The target, a quercetin dioxygenase-like cupin family protein from Actinomycetes: MSVVHAGDAEVHEMHGATFTSYVAPRTGSGELCAWRLDIKPDTTGVAHSVTREEVLYLLDGELRVTVEGVTHTVIKGDAVLVPAGATLRVDNLGPTTATAWVSTSVGLEGVLADGTRITPPWVS

The starting binder, a nanobody numbered sequentially along its chain: EVQLVESGGGQVETGGSLRLSCQASGSISSILELAWFRQRPGKEREFVATIFVAKGTTTYGSSVKGRFTISRDNAKSTVYLQMNSLKPEDTAVYYCYAAGWFSGSWGQGTQVTVSS

The two are predicted to dock like this:
Amino acid sequence: MSVVHAGDAEVHEMHGATFTSYVAPRTGSGELCAWRLDIKPDTTGVAHSVTREEVLYLLDGELRVTVEGVTHTVIKGDAVLVPAGATLRVDNLGPTTATAWVSTSVGLEGVLADGTRITPPWVS
Amino acid sequence: EVQLVESGGGQVETGGSLRLSCQASGSISSILELAWFRQRPGKEREFVATIFVAKGTTTYGSSVKGRFTISRDNAKSTVYLQMNSLKPEDTAVYYCYAAGWFSGSWGQGTQVTVSS
């Protein structure tokens, strides 16, 4: 199926953040994953690293994105490249929900500070 | 959502002990690590201890290593902080923190006061 309708997207919620997975192996993708990310105001992120490159494109709102310890202010229309292996933290310290489109490759794992590897549910 | 409720705070003499508890509820399957932070009077919130859910790995802030122990009880969705050999410098509001992959949740805090 070449079109993933909103009703077929899989929703995953974390504290303050919602991941709406459109493109993933579950919906027939062999190479790419993509999801909408919505982050409520006053949401403080957690530093983590990922094994594949990620691209975040900001559709609305404002984010503070920290990549390898360097914090950037990201506004609507900006794109962020997170290199494979880089440490990432995303905060929404603004007054409104931030909305982004995020892409990565199939096979992405997250790596915690203790070396534990996990597969986020929105890339499966 | 994850909700966290701390308990066990109070007043204790120097050299004494307290055990803090934090009960997690809600979307607890999303929790990857549990931690304690504290905010001493006039200071910024500082790291105390953490435990990772998958491996059970623990780490401690330098000021509490050897005196404090973090542990958890999976059956009760509860994390503990055993605080021994307490000093007046340990007086603070202690906060429970639960981290998922992307973001985390804070408890409301419990006051610990260590008297001379």

The site combined a hydrophobic pocket, lined by target A17, F19, L37, I39 and V90, with a neighbouring surface around target H48, I118 and W122. The binder's CDR3 reached both, while its CDR1 and CDR2 lay near target L112 and D114. Every structure and outcome here was a computer prediction, not a laboratory measurement. Each candidate was built on the baseline, the best design up to then, and its changes were dropped unless it became the new baseline.

The first candidate was F102L/G104L in CDR3. F102 had filled the pocket and made a backbone hydrogen bond with target V46, while G104 had grazed target H15, T44 and V46. In terms of binding the target, the pair presumably made the binder far inferior to the baseline. No reliable pose emerged. Leucine may have underfilled the pocket, or the loop may have needed glycine's flexibility.

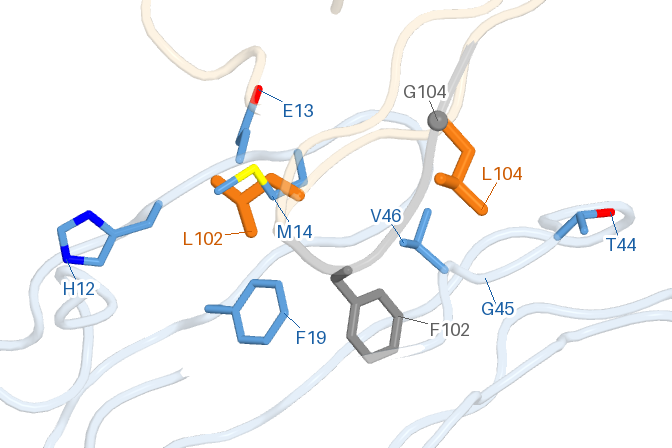
F102L/G104L laid onto the baseline pose near target F19, T44 and V46, with old side chains gray, new ones orange and target residues blue. The close-ups each come from a single predicted structure, whose polar contacts are dashed; the text follows the consensus of the predictions, so the two can differ.

F102D/S103N changed the same pocket residue and a serine that had hydrogen-bonded to the backbone of target H15. Against the target, this form performed far worse than the baseline in the prediction. It had no dependable placement. Burying a carboxylate among nonpolar side chains is costly, though the asparagine may have contributed.

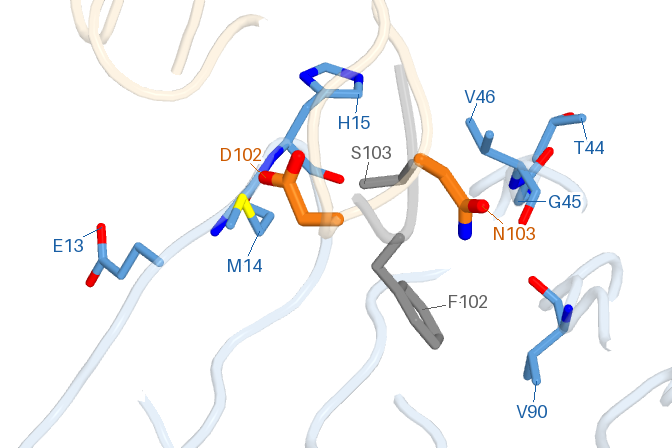
F102D/S103N overlaid on the baseline pose near target H15, V46 and V90.

F52R/F102V paired a pocket change with one in CDR2, where F52 had rested on target L112 and D114. Predicted binding by this variant trailed that of the baseline by a wide margin. The complex was left uncertain. Both changes removed an aromatic ring from the interface, and either could have been responsible.

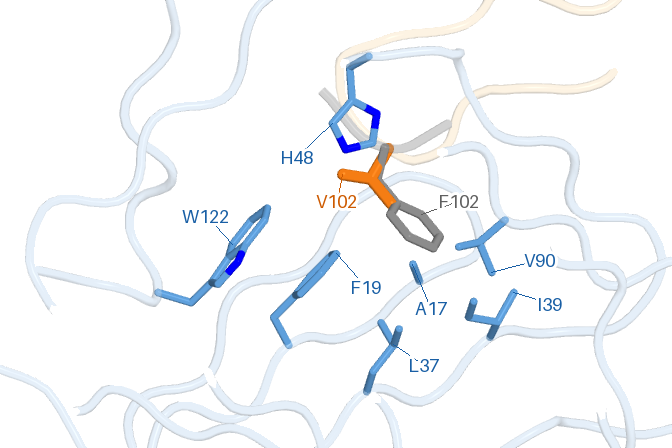
F102V with target F19, L37, I39 and V90.

In G100L/W101R, the glycine had only brushed target V46. The tryptophan had covered target H48, V50, G110, L112, I118 and W122, its backbone hydrogen-bonding to H48. What the pair produced was much weaker predicted binding, with no credible pose. Arginine probably suited this largely nonpolar surface poorly, although the leucine was not tested separately.

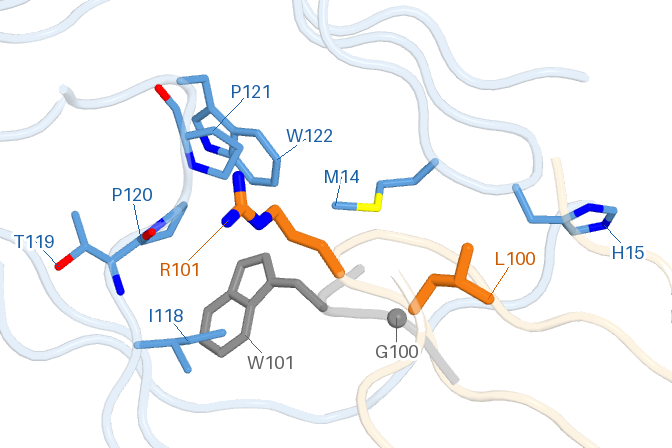
G100L/W101R set on the baseline pose beside target M14, I118 and W122.

W101Y changed that broadly packed tryptophan alone. Carrying it, the binder was expected to attach more firmly, and it became the baseline. Y101 gave up target V50 and L112 but reached M14 and P120 and added a hydrogen bond to H48, while binder A99 settled against target V46. A smaller ring with a polar tip may have fitted better beside the histidine.

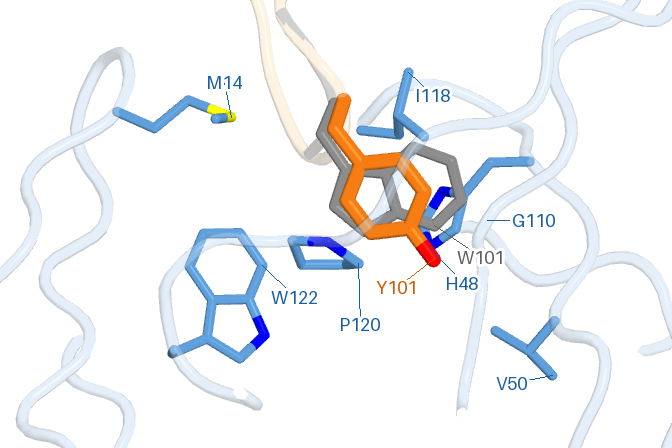
W101Y among target M14, H48, I118, P120 and W122.

Y101S replaced the new ring, which had lain against target M14, H48, G110, I118, P120 and W122. Its computed effect on binding, judged against the baseline, was a large reduction. No trustworthy pose remained, suggesting that a hydroxyl without the ring's surface was not enough.

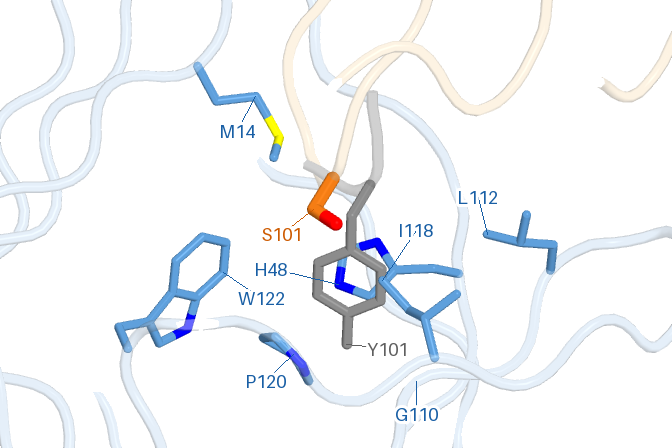
Y101S superposed on the baseline pose near target H48, I118 and W122.

Y101E put glutamate in place of the same tyrosine, with its packing and its hydrogen bonds to target H48. For binding the target, this presumably left the binder far inferior to the baseline. The pose was again unresolved, probably because a flexible, charged chain could not stand in for a flat ring.

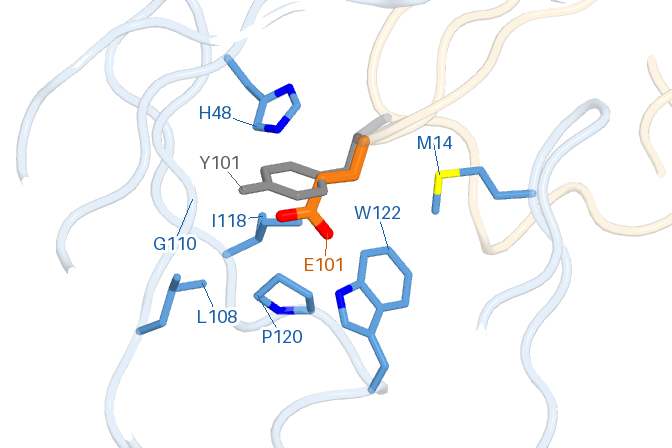
Y101E placed on the baseline pose near target H48, P120 and W122.

F102D/S105P changed the pocket phenylalanine and a serine that had hydrogen-bonded to target H15. This form was predicted to perform far worse than the baseline and could not be placed reliably. Aspartate again offered the pocket no nonpolar surface, and proline may also have distorted the loop.

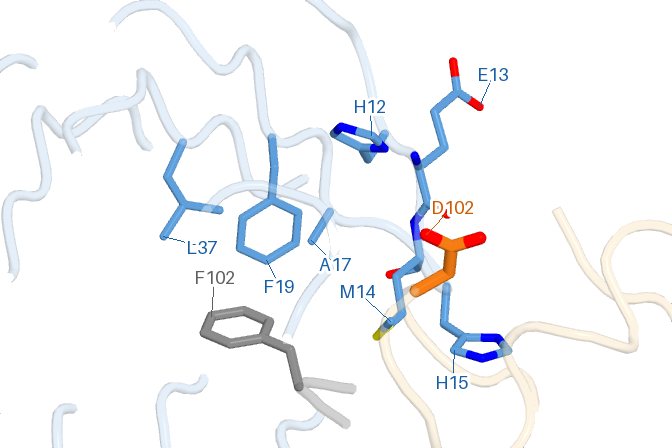
F102D laid onto the baseline pose near target A17, F19 and L37.

F102K/S103F changed F102, still in the pocket, and S103, by then hydrogen-bonded to the backbone of target M14 and H15. Modelled binding by this variant surpassed that of the baseline, and both changes were carried forward. F103 took over the pocket and also touched target T43 and G45. K102 kept the backbone bond with target V46, lay along F19, H48 and W122, hydrogen-bonded to H48 and formed a salt bridge with E54. Binder Y101 lost its contact with target M14 and its backbone bond to H48.

The pocket thus still held a phenylalanine, supplied from the next position, which apparently freed the lysine to reach an acidic partner. Earlier changes at 102 had removed the ring without replacing it. Neither change was tested alone, so the credit belonged to the pair.

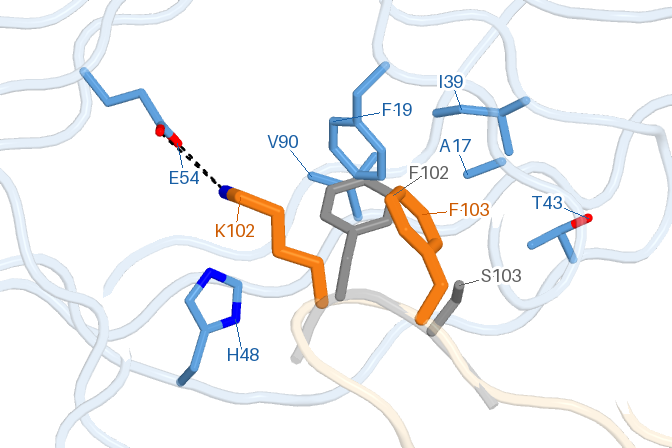
F102K/S103F with target F19, I39, H48, E54 and V90.

In G100L/G104T, G100 had lightly touched target H15 and V46, and G104 had made a backbone hydrogen bond with target T44. The pair produced far weaker computed binding. L100 met target M14, and T104 added hydrogen bonds to T44 and packing on V46. However, binder V2 and S30 lost target H15, and binder Y97 lost its bond to T44. The added bulk seemed to displace the surrounding contacts.

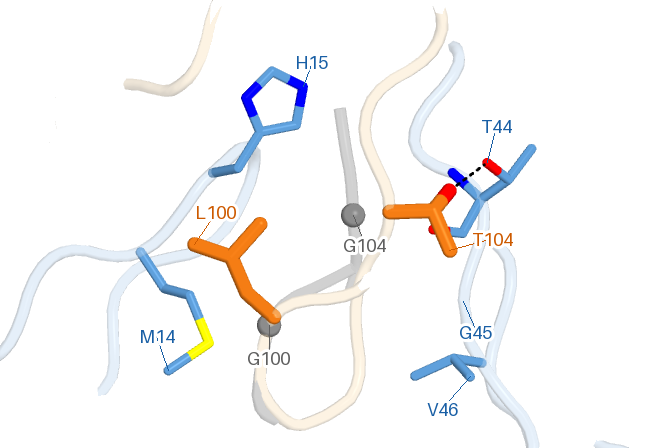
G100L/G104T beside target M14, T44 and V46.

S105Y replaced the serine hydrogen-bonded to target H15. With it, the binder was expected to attach much less firmly. Y105 packed against H15 and bonded to its backbone, but the same V2, S30 and Y97 contacts disappeared. The ring probably crowded a spot that several binder residues shared.

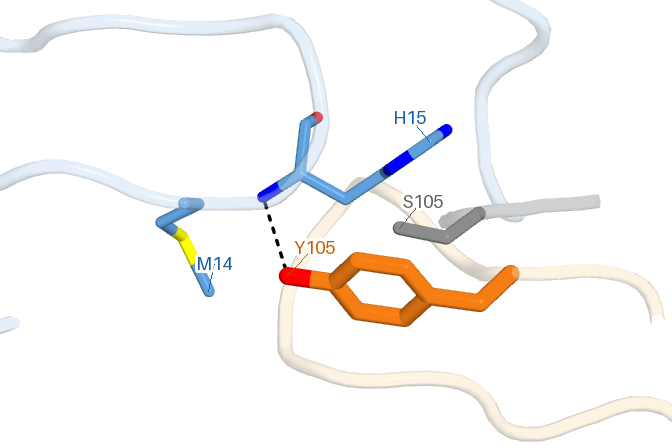
S105Y next to target M14 and H15.

A98N changed an alanine at the base of CDR3 that had only skimmed target H15. The predicted effect was a large reduction in binding, with no convincing pose. So slight a contact did not explain this, though a larger polar group may have disturbed the loop's footing.

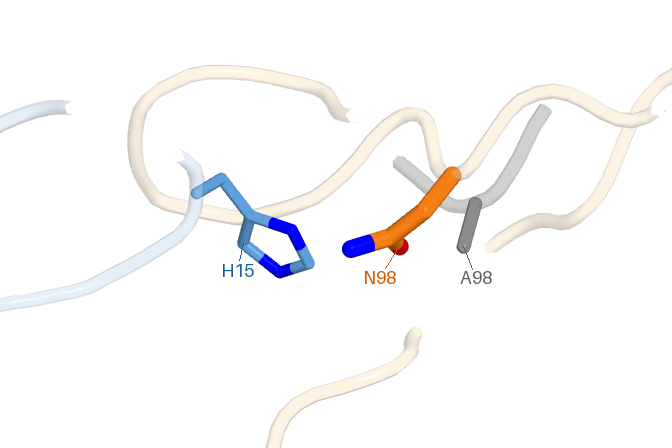
A98N overlaid on the baseline pose beside target H15.

Y101E was then tried on the newer baseline, where the tyrosine had covered target H48, G110, I118, P120 and W122. In binding terms, it presumably made the binder far inferior. A pose survived, but E101 touched only H48 and I118, and binder K55, Y97 and F103 each lost a contact. The ring appeared to steady the wider interface.

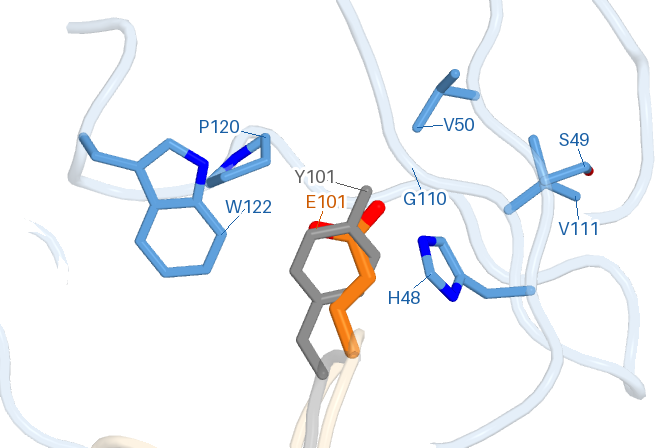
Y101E near target H48, G110, P120 and W122.

Y97F removed the hydroxyl from a tyrosine that had packed on target T44 and V46 and hydrogen-bonded to the backbone of T44 and G45. Against the target, this form performed better in the prediction and became the baseline. F97 kept the packing without the hydrogen bonds. The contacts did not explain the gain, though burying the hydroxyl may have cost more than its bonds repaid.

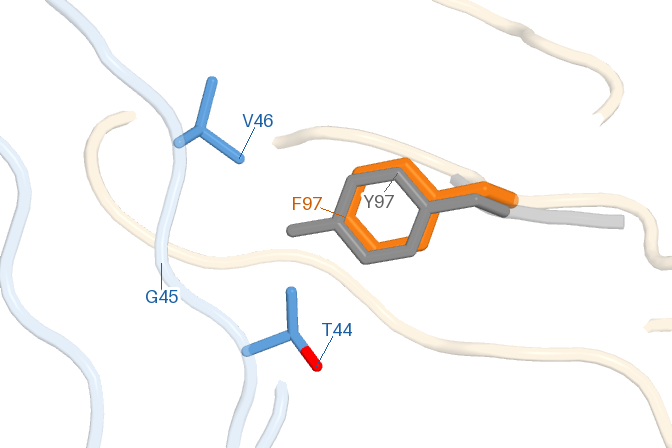
Y97F against target T44, G45 and V46.

L32G removed a CDR1 side chain that had rested on target L112 and I118. Computed binding by this variant trailed that of the baseline. G32 made no lasting contact, and binder K55 replaced T57 in packing against target D114. Uncovering the nonpolar patch was the likely cost.

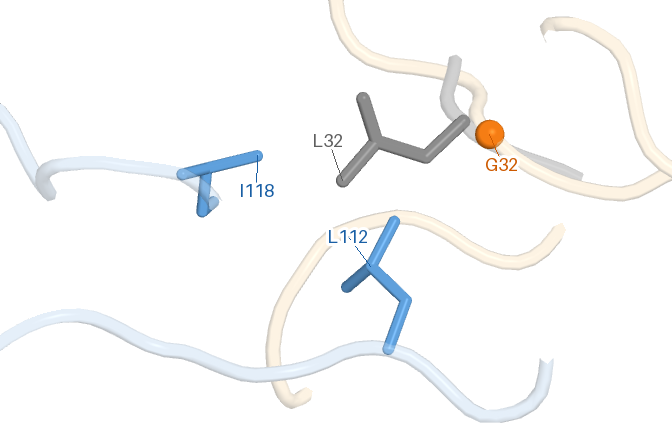
L32G beside target L112 and I118.

In F52M/S105N, the phenylalanine had lain on target A113 and D114, and the serine had bonded to target H15. What resulted was weaker predicted binding. N105 preserved the bond, but M52 touched only D114, which lost its contacts with binder K55 and T57. This hinted at a loosened CDR2, without clearing the asparagine.

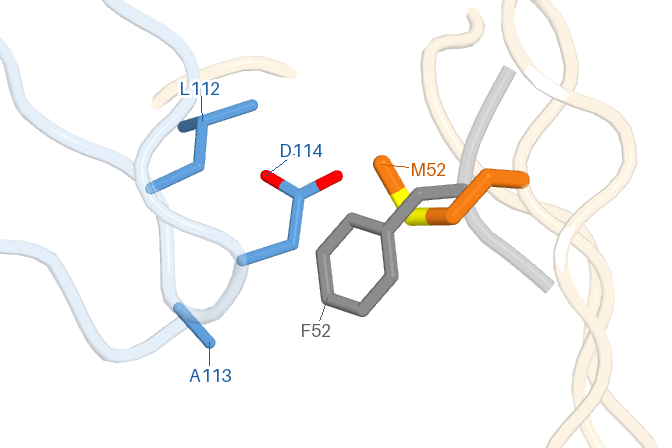
F52M with target L112, A113 and D114.

G104T changed only the glycine whose backbone had bonded with target T44. Carrying it, the binder was expected to attach far less firmly, and no reliable pose was found. Threonine alone was therefore enough to do harm, perhaps because the loop needed a backbone shape that glycine adopts easily.

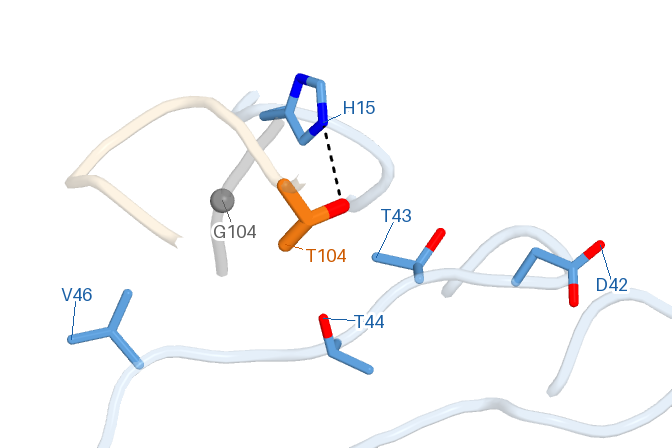
G104T near target H15, T44 and V46.

F97Q replaced the ring lying on target T44 and V46. Its modelled effect, judged against the baseline, was a reduction in binding. Q97 merely grazed target G45 and V46, and a new backbone bond from binder G100 to target H15 evidently did not compensate. Ring packing seemed more valuable here than polarity.

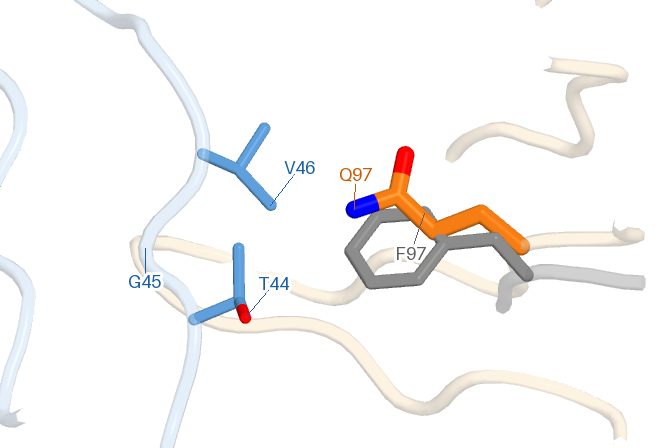
F97Q near target T44, G45 and V46.

The best design overall carried Y97F/W101Y/F102K/S103F, with a confidently modelled interface and far better predicted binding than the start: EVQLVESGGGQVETGGSLRLSCQASGSISSILELAWFRQRPGKEREFVATIFVAKGTTTYGSSVKGRFTISRDNAKSTVYLQMNSLKPEDTAVYYCFAAGYKFGSWGQGTQVTVSS

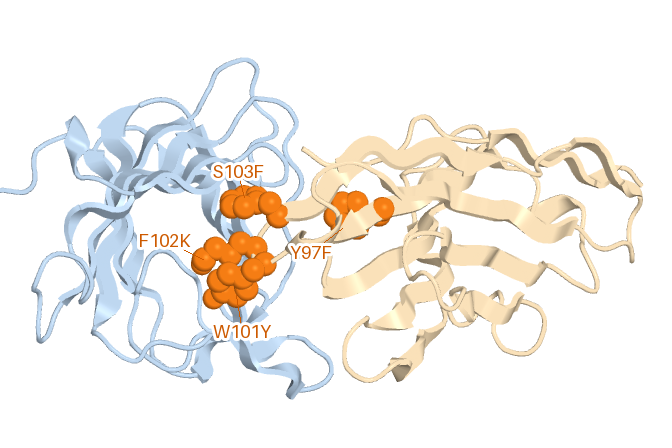
The final complex, with the target pale blue, the binder pale orange and side chains differing from the start as orange spheres.

The predictions favored an interface carried by CDR3. They preferred a phenylalanine in the target's F19, L37 and I39 pocket, best supplied from binder position 103 with K102 reaching target E54. They also favored tyrosine at binder position 101 against target H48, I118 and W122, and phenylalanine at 97 over target T44 and V46. Binder L32 and, less certainly, F52 provided support around target L112 to D114.

The changes to avoid were those that left the pocket without a ring, put a small or charged residue at binder position 101, or added bulk at A98, G104, S105 and possibly G100. Extra hydrogen bonds were not favored when they came at the expense of aromatic packing or neighbouring contacts.